Substitutions in a minibinder against 4-hydroxyphenylacetate 3-monooxygenase reductase

The starting design is an 84-residue helical minibinder that rests its third and fourth helices, and the loop between them, against the reductase component of 4-hydroxyphenylacetate 3-monooxygenase. All structures and effects described here come from computer prediction and may not reflect real binding.

Target sequence: MSDTKQTVDQIRAVFGDAMRHVTATVHAITAGRDGDRHGILATAVSSLSFDPPSLLVCINRSASLHQPLATAEIFAVNVLGLENKELAQLFVDARGEDRFSLGDWQDVAGAPVLQDAQSTFVCRTVDRHEFGTHTIFIGELVHAAHRRNSAPLTYYDREFIDPASADPAS

Starting binder: QSFPEEMLELFKAKNFEGMQKLLKKYYKELMKTISNEEDKKKLKEIYKQFEIFLKFFPSGGDSFQFRIMLNQYLDGFEDLEKKQ

Backbone model:
């Protein structure tokens, strides 16, 4: 018998280990209004189309944001910058409204938007697809902003890194 | 001390075997309090995925991606507990 096919458990082990070695931009995905705001950190965010301008986010069905996002029309994608490192840590350590106790959060087009994020996109959900543990939410942009001189908060292995300071032997 | 707080303490102590044991214990206890069949099914699904996550997603300590995913599973348990 050939031993070339991986089992599901072997794939899970390799996948889990490999995920630590994938560079990722950190996003805060937010929805709701004052007193009932929800947010999580996520790395599974991608641009989708320019016509219409759109993106997708992959949200675990067990995440606190999932149910509010499944019923909301509007959510924000806040691309965190290096200056938002403490906020990213707070989002991991705190729960519920306590996640919004740091940073300048304003309601923009119906969602909580971090004013000093590297980039912010407010989206209207136009489609969704479930697979496994996650729902893919497809959002058409209704608002976008960015800061030209802000580097994205990037995570590699167990460290936050500054991609602008990295010098690949050039 | 809440289940999320205990799990985070075990994570900070890098006691991943303890995390797996606590998850199983708490799952059994929470399941006893649930009467709604749909909620039971939801908890079983979360437990299965959380167990797989703790077994296979890297236990190499303070990975930020691990902490993000851990919090998502803790959210699922907490939301079901509060609903009861």
């Amino acid at each position: 018998m050939s031993d070339t096919k991986q089992t599901v458990d072997q794939i899970r082990a390799v996948f889990g280990d490999a995920m630590r070695h994938v560079t990722a931009t950190v996003h805060a995905i937010t929805a709701g209004r004052d007193g009932d705001r929800h947010g999580i950190l996520a790395t599974a965010v991608s641009s989708l189309s320019f016509d219409p301008p759109s993106l997708l986010v992959c949200i675990n069905r067990s995440a606190s944001l999932h149910q509010p996002l499944a019923t909301a029309e509007i959510f924000a994608v806040n691309v965190l910058g290096l200056e938002n490192k403490e906020l990213a840590q707070l989002f991991v350590d705190a729960r519920g409204e306590d996640r919004f106790s740091l940073g300048d959060w304003q309601d923009v087009a119906g969602a909580p938007v971090l004013q000093d994020a590297q980039s912010t996109f407010v989206c209207r959900t136009v489609d969704r697809h479930e697979f496994g543990t996650h729902t893919i939410f497809i959002g058409e942009l209704v608002h976008a902003a960015h800061r030209r001189n802000s580097a994205p908060l990037t995570y590699y292995d167990r460290e936050f890194i500054d991609p602008a300071s990295a010098d690949p032997a050039s | 001390q809440s289940f999320p707080e205990e799990m985070l303490e075990l994570f900070k102590a890098k006691n991943f075997e303890g995390m797996q044991k606590l998850l199983k214990k708490y799952y059994k206890e929470l399941m006893k309090t649930i009467s709604n069949e749909e909620d039971k099914k939801k908890l079983k699904e979360i437990y299965k995925q959380f167990e797989i996550f703790l077994k296979f997603f890297p236990s190499g300590g303070d990975s930020f991606q691990f902490r993000i995913m851990l919090n998502q599973y803790l959210d699922g348990f907490e939301d079901l507990e509060k609903k009861q």

The binder's I52, F56, F57 and P58 lie along the target helix running from D9 to R20, and its E45 forms a salt bridge with target R61. On the fourth helix, F64 sits in a hydrophobic pocket lined by target L41, A88, V92, Y155 and F160, while D75 and G76 meet the target's S62 to S64 loop. Each variant is built on, and compared with, the baseline, meaning the best design so far. Substitutions always refer to the binder.

Variant 1 combines F57L, P58E, I68L and D75E. F57 and P58 rest against target G16, I68 touches target L41, and D75 bonds to target S64 and R95. Is predicted binding increased, decreased or unchanged?

Result: Decreased. The model cannot place the binder with confidence. A longer acid at 75 may overshoot its partners, and losing proline may loosen the loop, but no substitution is tested alone.

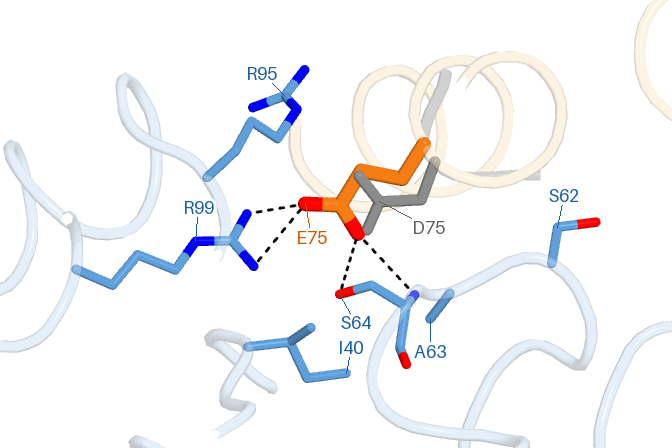
D75E near target S64, R95 and R99, with the old side chain gray, the new one orange and target residues blue. In every panel, a dashed line is a polar contact in that particular model; the text goes by what most predictions agree on, which may be fewer bonds.

Variant 2 makes L74M and G76N. L74 only grazes target R95, while G76 forms a backbone hydrogen bond with target S62. Is the pair harmful or helpful to the modelled complex?

Result: Harmful, with no reliable placement. Glycine lets backbones approach closely, so asparagine may crowd the target loop, though L74M could also contribute.

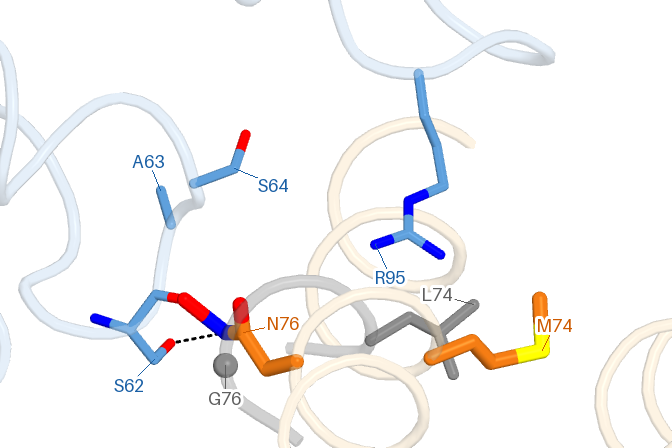
G76N and L74M beside target S62, A63, S64 and R95.

Variant 3 carries I46T, Q49S, F57Y and N71W. I46 touches target S62, Q49 target T133, and F57 target G16 and M19; N71 hydrogen-bonds to target R95 and the V92 backbone. Is predicted binding preserved?

Result: Yes, essentially, and the baseline stays. The binder shifts: T46 hydrogen-bonds to target S62, W71 leans on target V92, and D62 pairs with target R158, while Y57 and P58 lose their hold. Gains and losses may cancel.

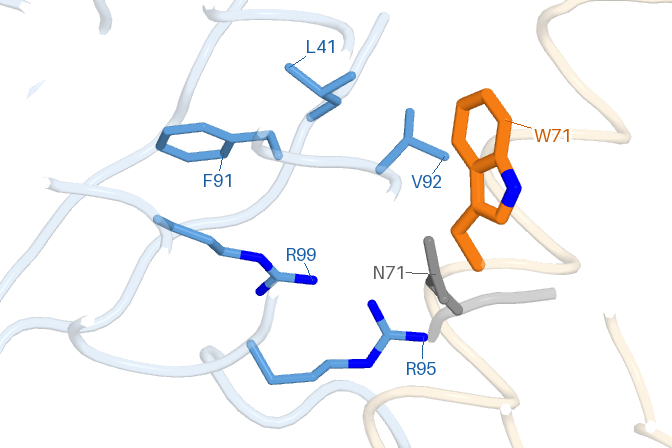
N71W near target F91, V92, R95 and R99.

Variant 4 introduces Q49I, N71H, L74F and D75N. Q49 touches target T133, and the other three original residues lie by target R95, with D75 forming a salt bridge. Would the binder be expected to hold more firmly?

Result: No, less firmly, and its position becomes uncertain. Asparagine removes the charge that suits this arginine-rich patch. Both variants that replace D75 fare worse, which suggests the aspartate matters, although each changes other residues too.

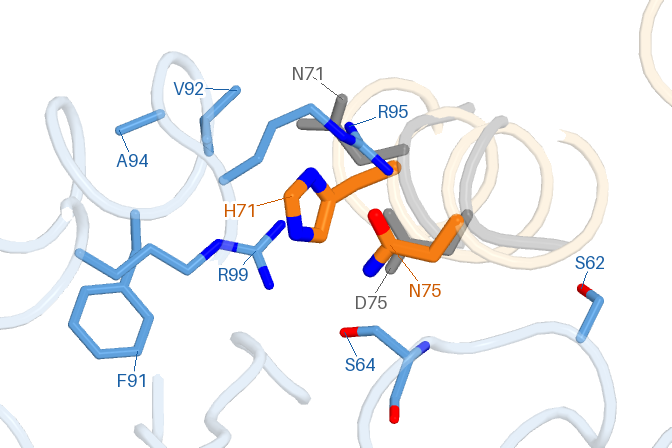
D75N and N71H, laid onto the earlier design's pose, near target S64, V92, R95 and R99.

Variant 5 combines K12Y, A13Q, S63N and N71S. The binder's K12 and A13, on its first helix, have no lasting target contact; S63 brushes target Y155 and R158, and N71 bonds to target V92 and R95. Classify the predicted effect on binding.

Result: Increased, so this becomes the baseline. Y12 hydrogen-bonds to target D93, bringing the first helix into the interface. Q13 remains free, N63 grazes target R20, and S71 sits against target V92. Binder Y73 reaches target S62, and D75 gains a salt bridge with target R99, perhaps given room by the smaller serine. The credit cannot be divided.

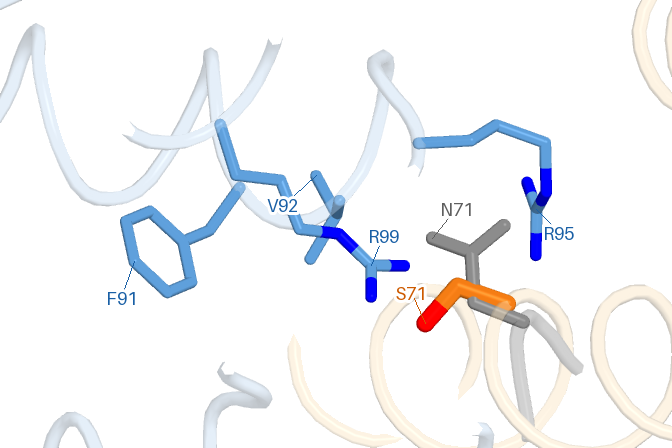
N71S beside target F91, V92, R95 and R99.

Variant 6 makes Q49R and N63Q. Q49 rests against target T133, and N63 lightly touches target R20. Does the model find the pair harmful or helpful?

Result: Very harmful; no convincing complex emerges. Arginine at 49 may be repelled by nearby target R61, although the longer side chain at 63 cannot be ruled out.

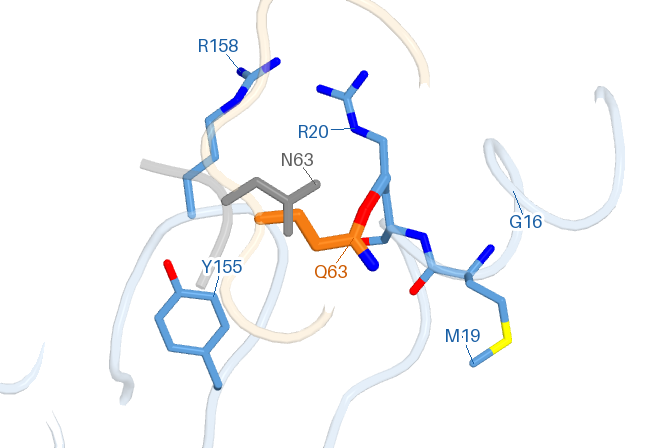
N63Q near target M19, R20, Y155 and R158.

Variant 7 carries I46V, Q49E, F56M and D79E. I46 and D79 skim target S62 and S64 respectively, Q49 meets target T133, and F56 covers target D9, R12 and A13. Is binding expected to be preserved?

Result: Yes, essentially, and the baseline is retained. E49 adds a salt bridge with target R61, but M56 keeps only target R12; V46 and E79 remain marginal. Better charge pairing may offset the lost aromatic surface.

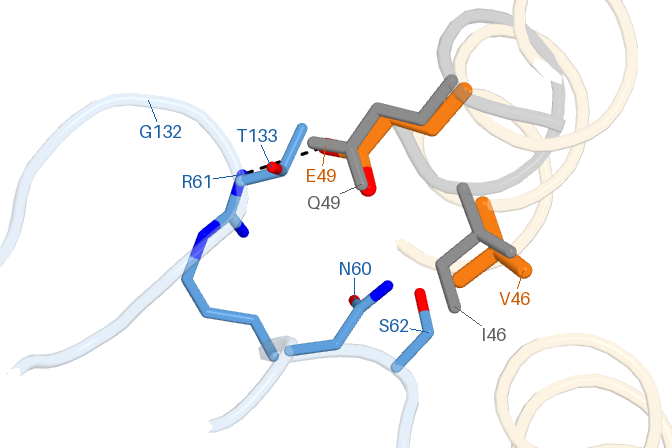
Q49E and I46V near target R61, S62 and T133.

Variant 8 introduces Q49K, I52L, F64H and S71D. Q49 touches target T133, I52 target R12 and S71 target V92, while F64 fills the hydrophobic pocket. Would the modelled grip be firmer?

Result: No, far weaker, with no dependable placement. Histidine brings polarity into a nonpolar pocket, and lysine again puts positive charge near target R61. Either is a plausible cause, as are the other substitutions.

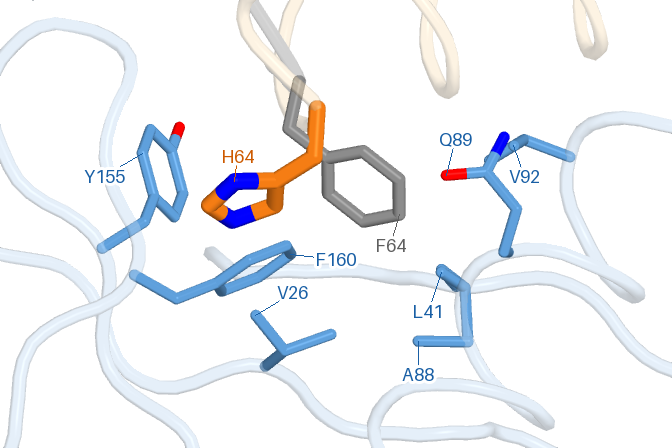
F64H, laid onto the earlier design's pose, among target L41, A88, V92, Y155 and F160.

Variant 9 makes F64Y and E78M. F64 contacts target L41, A88, Q89, V92 and F160, and E78 forms a salt bridge with target R95. Does predicted binding rise, fall or stay level?

Result: It falls. Y64 stays in the pocket and hydrogen-bonds to the backbone of target A88, while M78 touches target R95 without pairing charges. The new bond may not repay the cost of burying a hydroxyl, or the lost salt bridge may matter.

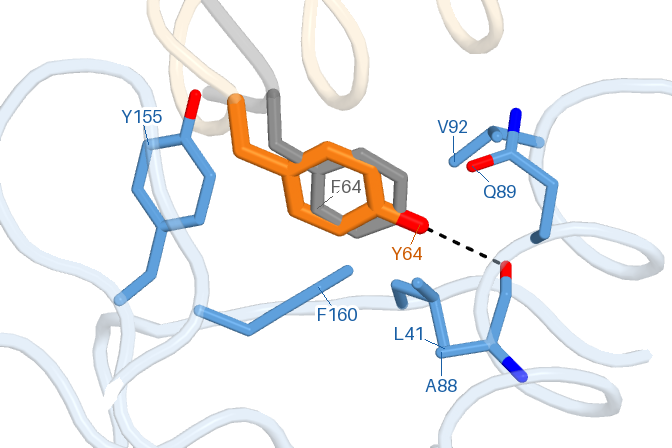
F64Y among target L41, A88, V92, Y155 and F160.

Variant 10 combines Y12H, D62W, F64D and I68Y. Y12 bonds to target D93, D62 grazes target R158, and F64 and I68 both contact target L41. Is this set predicted to harm or help the complex?

Result: It harms it greatly, and the model finds no trustworthy arrangement. Burying aspartate among hydrophobic residues is costly, making F64D a likely cause, though tyrosine at 68 may also be too bulky.

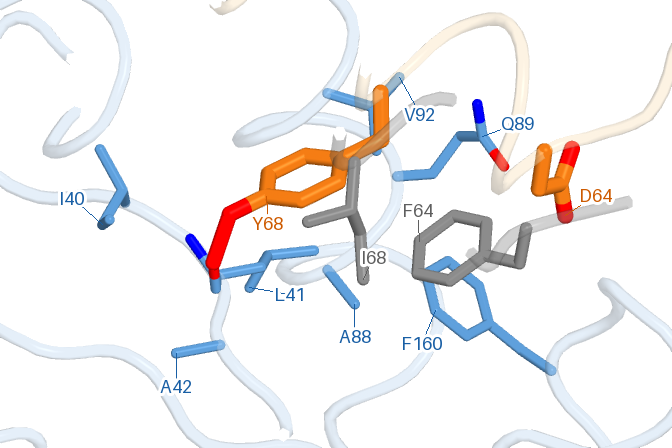
F64D and I68Y near target L41, A88, V92 and F160.

Variant 11 makes only Q72H. Q72 hydrogen-bonds to the backbone of target L41 and touches target A63. Is predicted binding preserved?

Result: Preserved and improved, giving a new baseline. H72 keeps both contacts and adds target I40 and N60. The ring probably fills this spot better while still offering a hydrogen-bonding nitrogen. Binder P4 and L8 also reach target R95 and D93 respectively, although D75 loses its salt bridge with target R95.

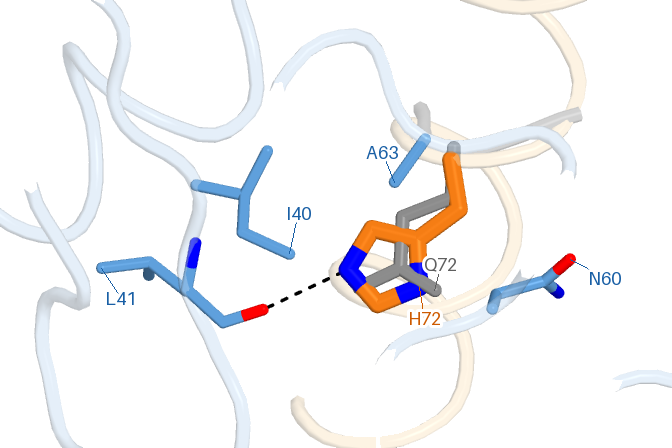
Q72H among target I40, L41, N60 and A63.

Variant 12 carries Q65I and R67Q. Q65 faintly contacts target M19, V22, A24 and T43; R67 hydrogen-bonds to target Q89 and touches target V92. Would the binder be expected to hold more tightly?

Result: Yes, more tightly, and both are carried forward. I65 settles against target Y155, and Q67 keeps the arginine's contacts without its charge. Binder P58 gains target G16 and D17, while E78 loses its salt bridge. Isoleucine plausibly suits this largely nonpolar patch, but the two effects are not separated.

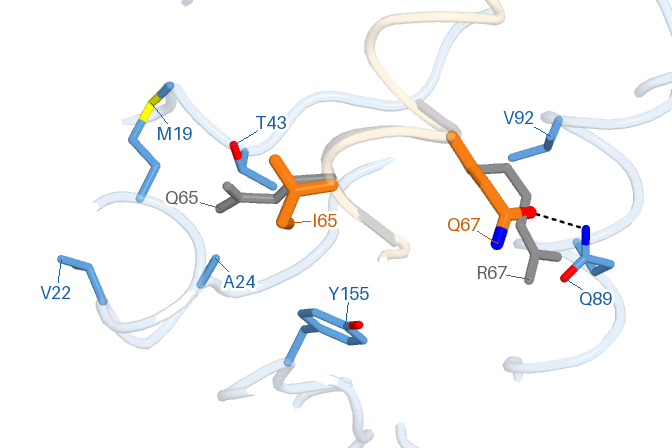
Q65I and R67Q near target M19, T43, Q89, V92 and Y155.

Variant 13 makes G61R and D62G in the binder's loop. G61 has no persistent target contact, and the backbone of D62 hydrogen-bonds to target Y155. Classify the expected effect on binding.

Result: Decreased. G62 keeps the backbone bond, and R61 just reaches target R158. Replacing an acid and adding a base beside that arginine may be unfavorable.

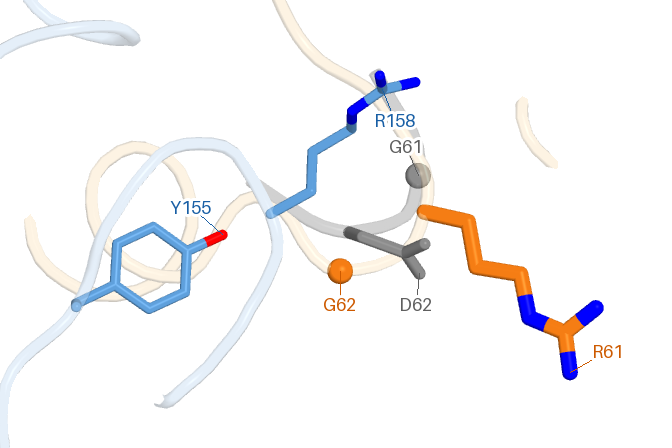
D62G and G61R near target Y155 and R158.

Variant 14 makes D62G alone, at the residue whose backbone bonds to target Y155. Is it harmful or helpful in the model?

Result: Harmful, so this substitution could account for the previous decline. The backbone bond survives, and the contacts do not explain the loss. Glycine may make the loop too flexible or remove a general attraction to target R158.

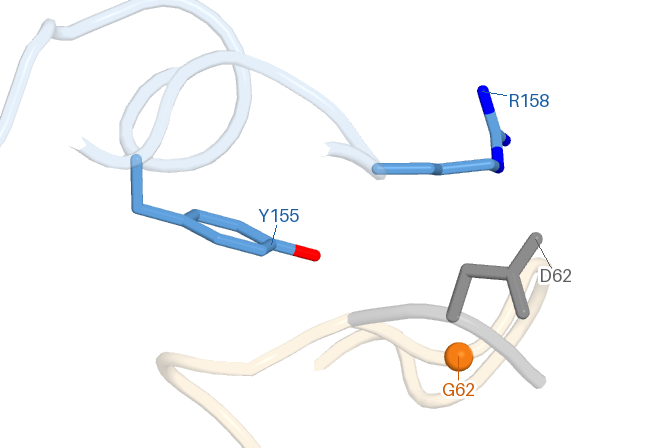
D62G beside target Y155 and R158.

Variant 15 pairs G61R with E78D. G61 makes no regular target contact, and E78 now only brushes target R95. Is modelled binding preserved?

Result: Yes, essentially, so the baseline stands. Binder R61 finds no stable partner, D78 rests against target R95, and N63 gains target Y155, while P58 loses target G16 and D17. This fits D62G being the main liability in variant 13.

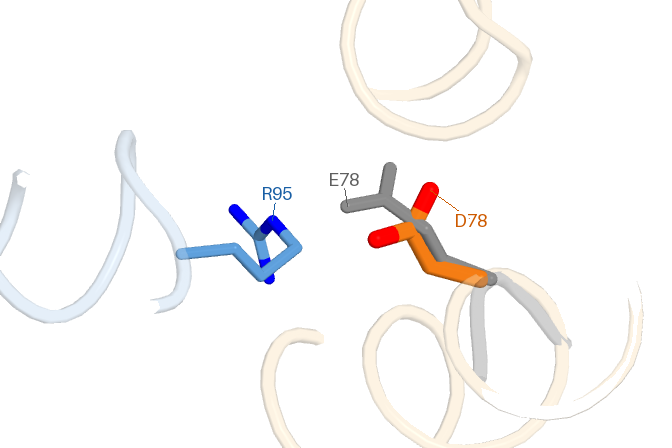
E78D beside target R95.

The best design is variant 12, which carries K12Y, A13Q, S63N, Q65I, R67Q, N71S and Q72H. It is predicted to bind far better than the start, with a confidently modelled interface in which D75 pairs with both target R95 and R99.

Final binder: QSFPEEMLELFYQKNFEGMQKLLKKYYKELMKTISNEEDKKKLKEIYKQFEIFLKFFPSGGDNFIFQIMLSHYLDGFEDLEKKQ

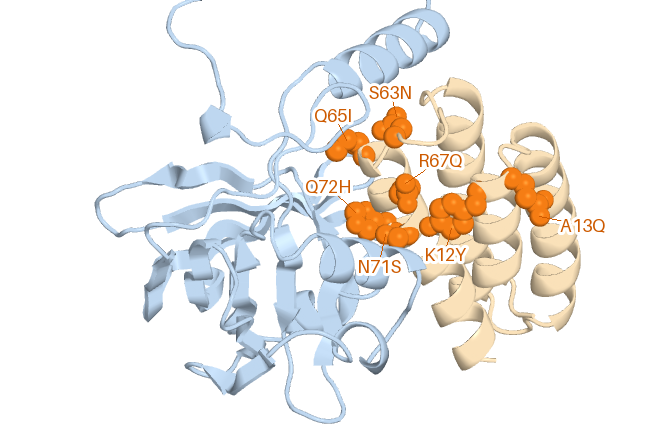
The whole final complex, with the target pale blue, the binder pale orange and the side chains that differ from the start as orange spheres.

The predictions favor a hydrophobic center: phenylalanine at binder position 64, flanked by isoleucines at 65 and 68 against target Y155 and L41. Around it they favor histidine at 72 against target I40 and L41, aspartate at 75 facing target S64, R95 and R99, glycine at 76 beside target S62, and aspartate at 62 in the loop. Tyrosine at 12 and glutamine at 67 supply hydrogen bonds along the target's Q89 and D93 helix, while F56, F57 and P58 cover its D9 to R20 helix.

The predictions argue against glycine at 62 and, less directly, against polar or charged groups at 64, positive charge at 49, and replacing D75 or G76. Only Q72H and D62G are tested alone, so the other preferences remain inferences from contacts and combined substitutions.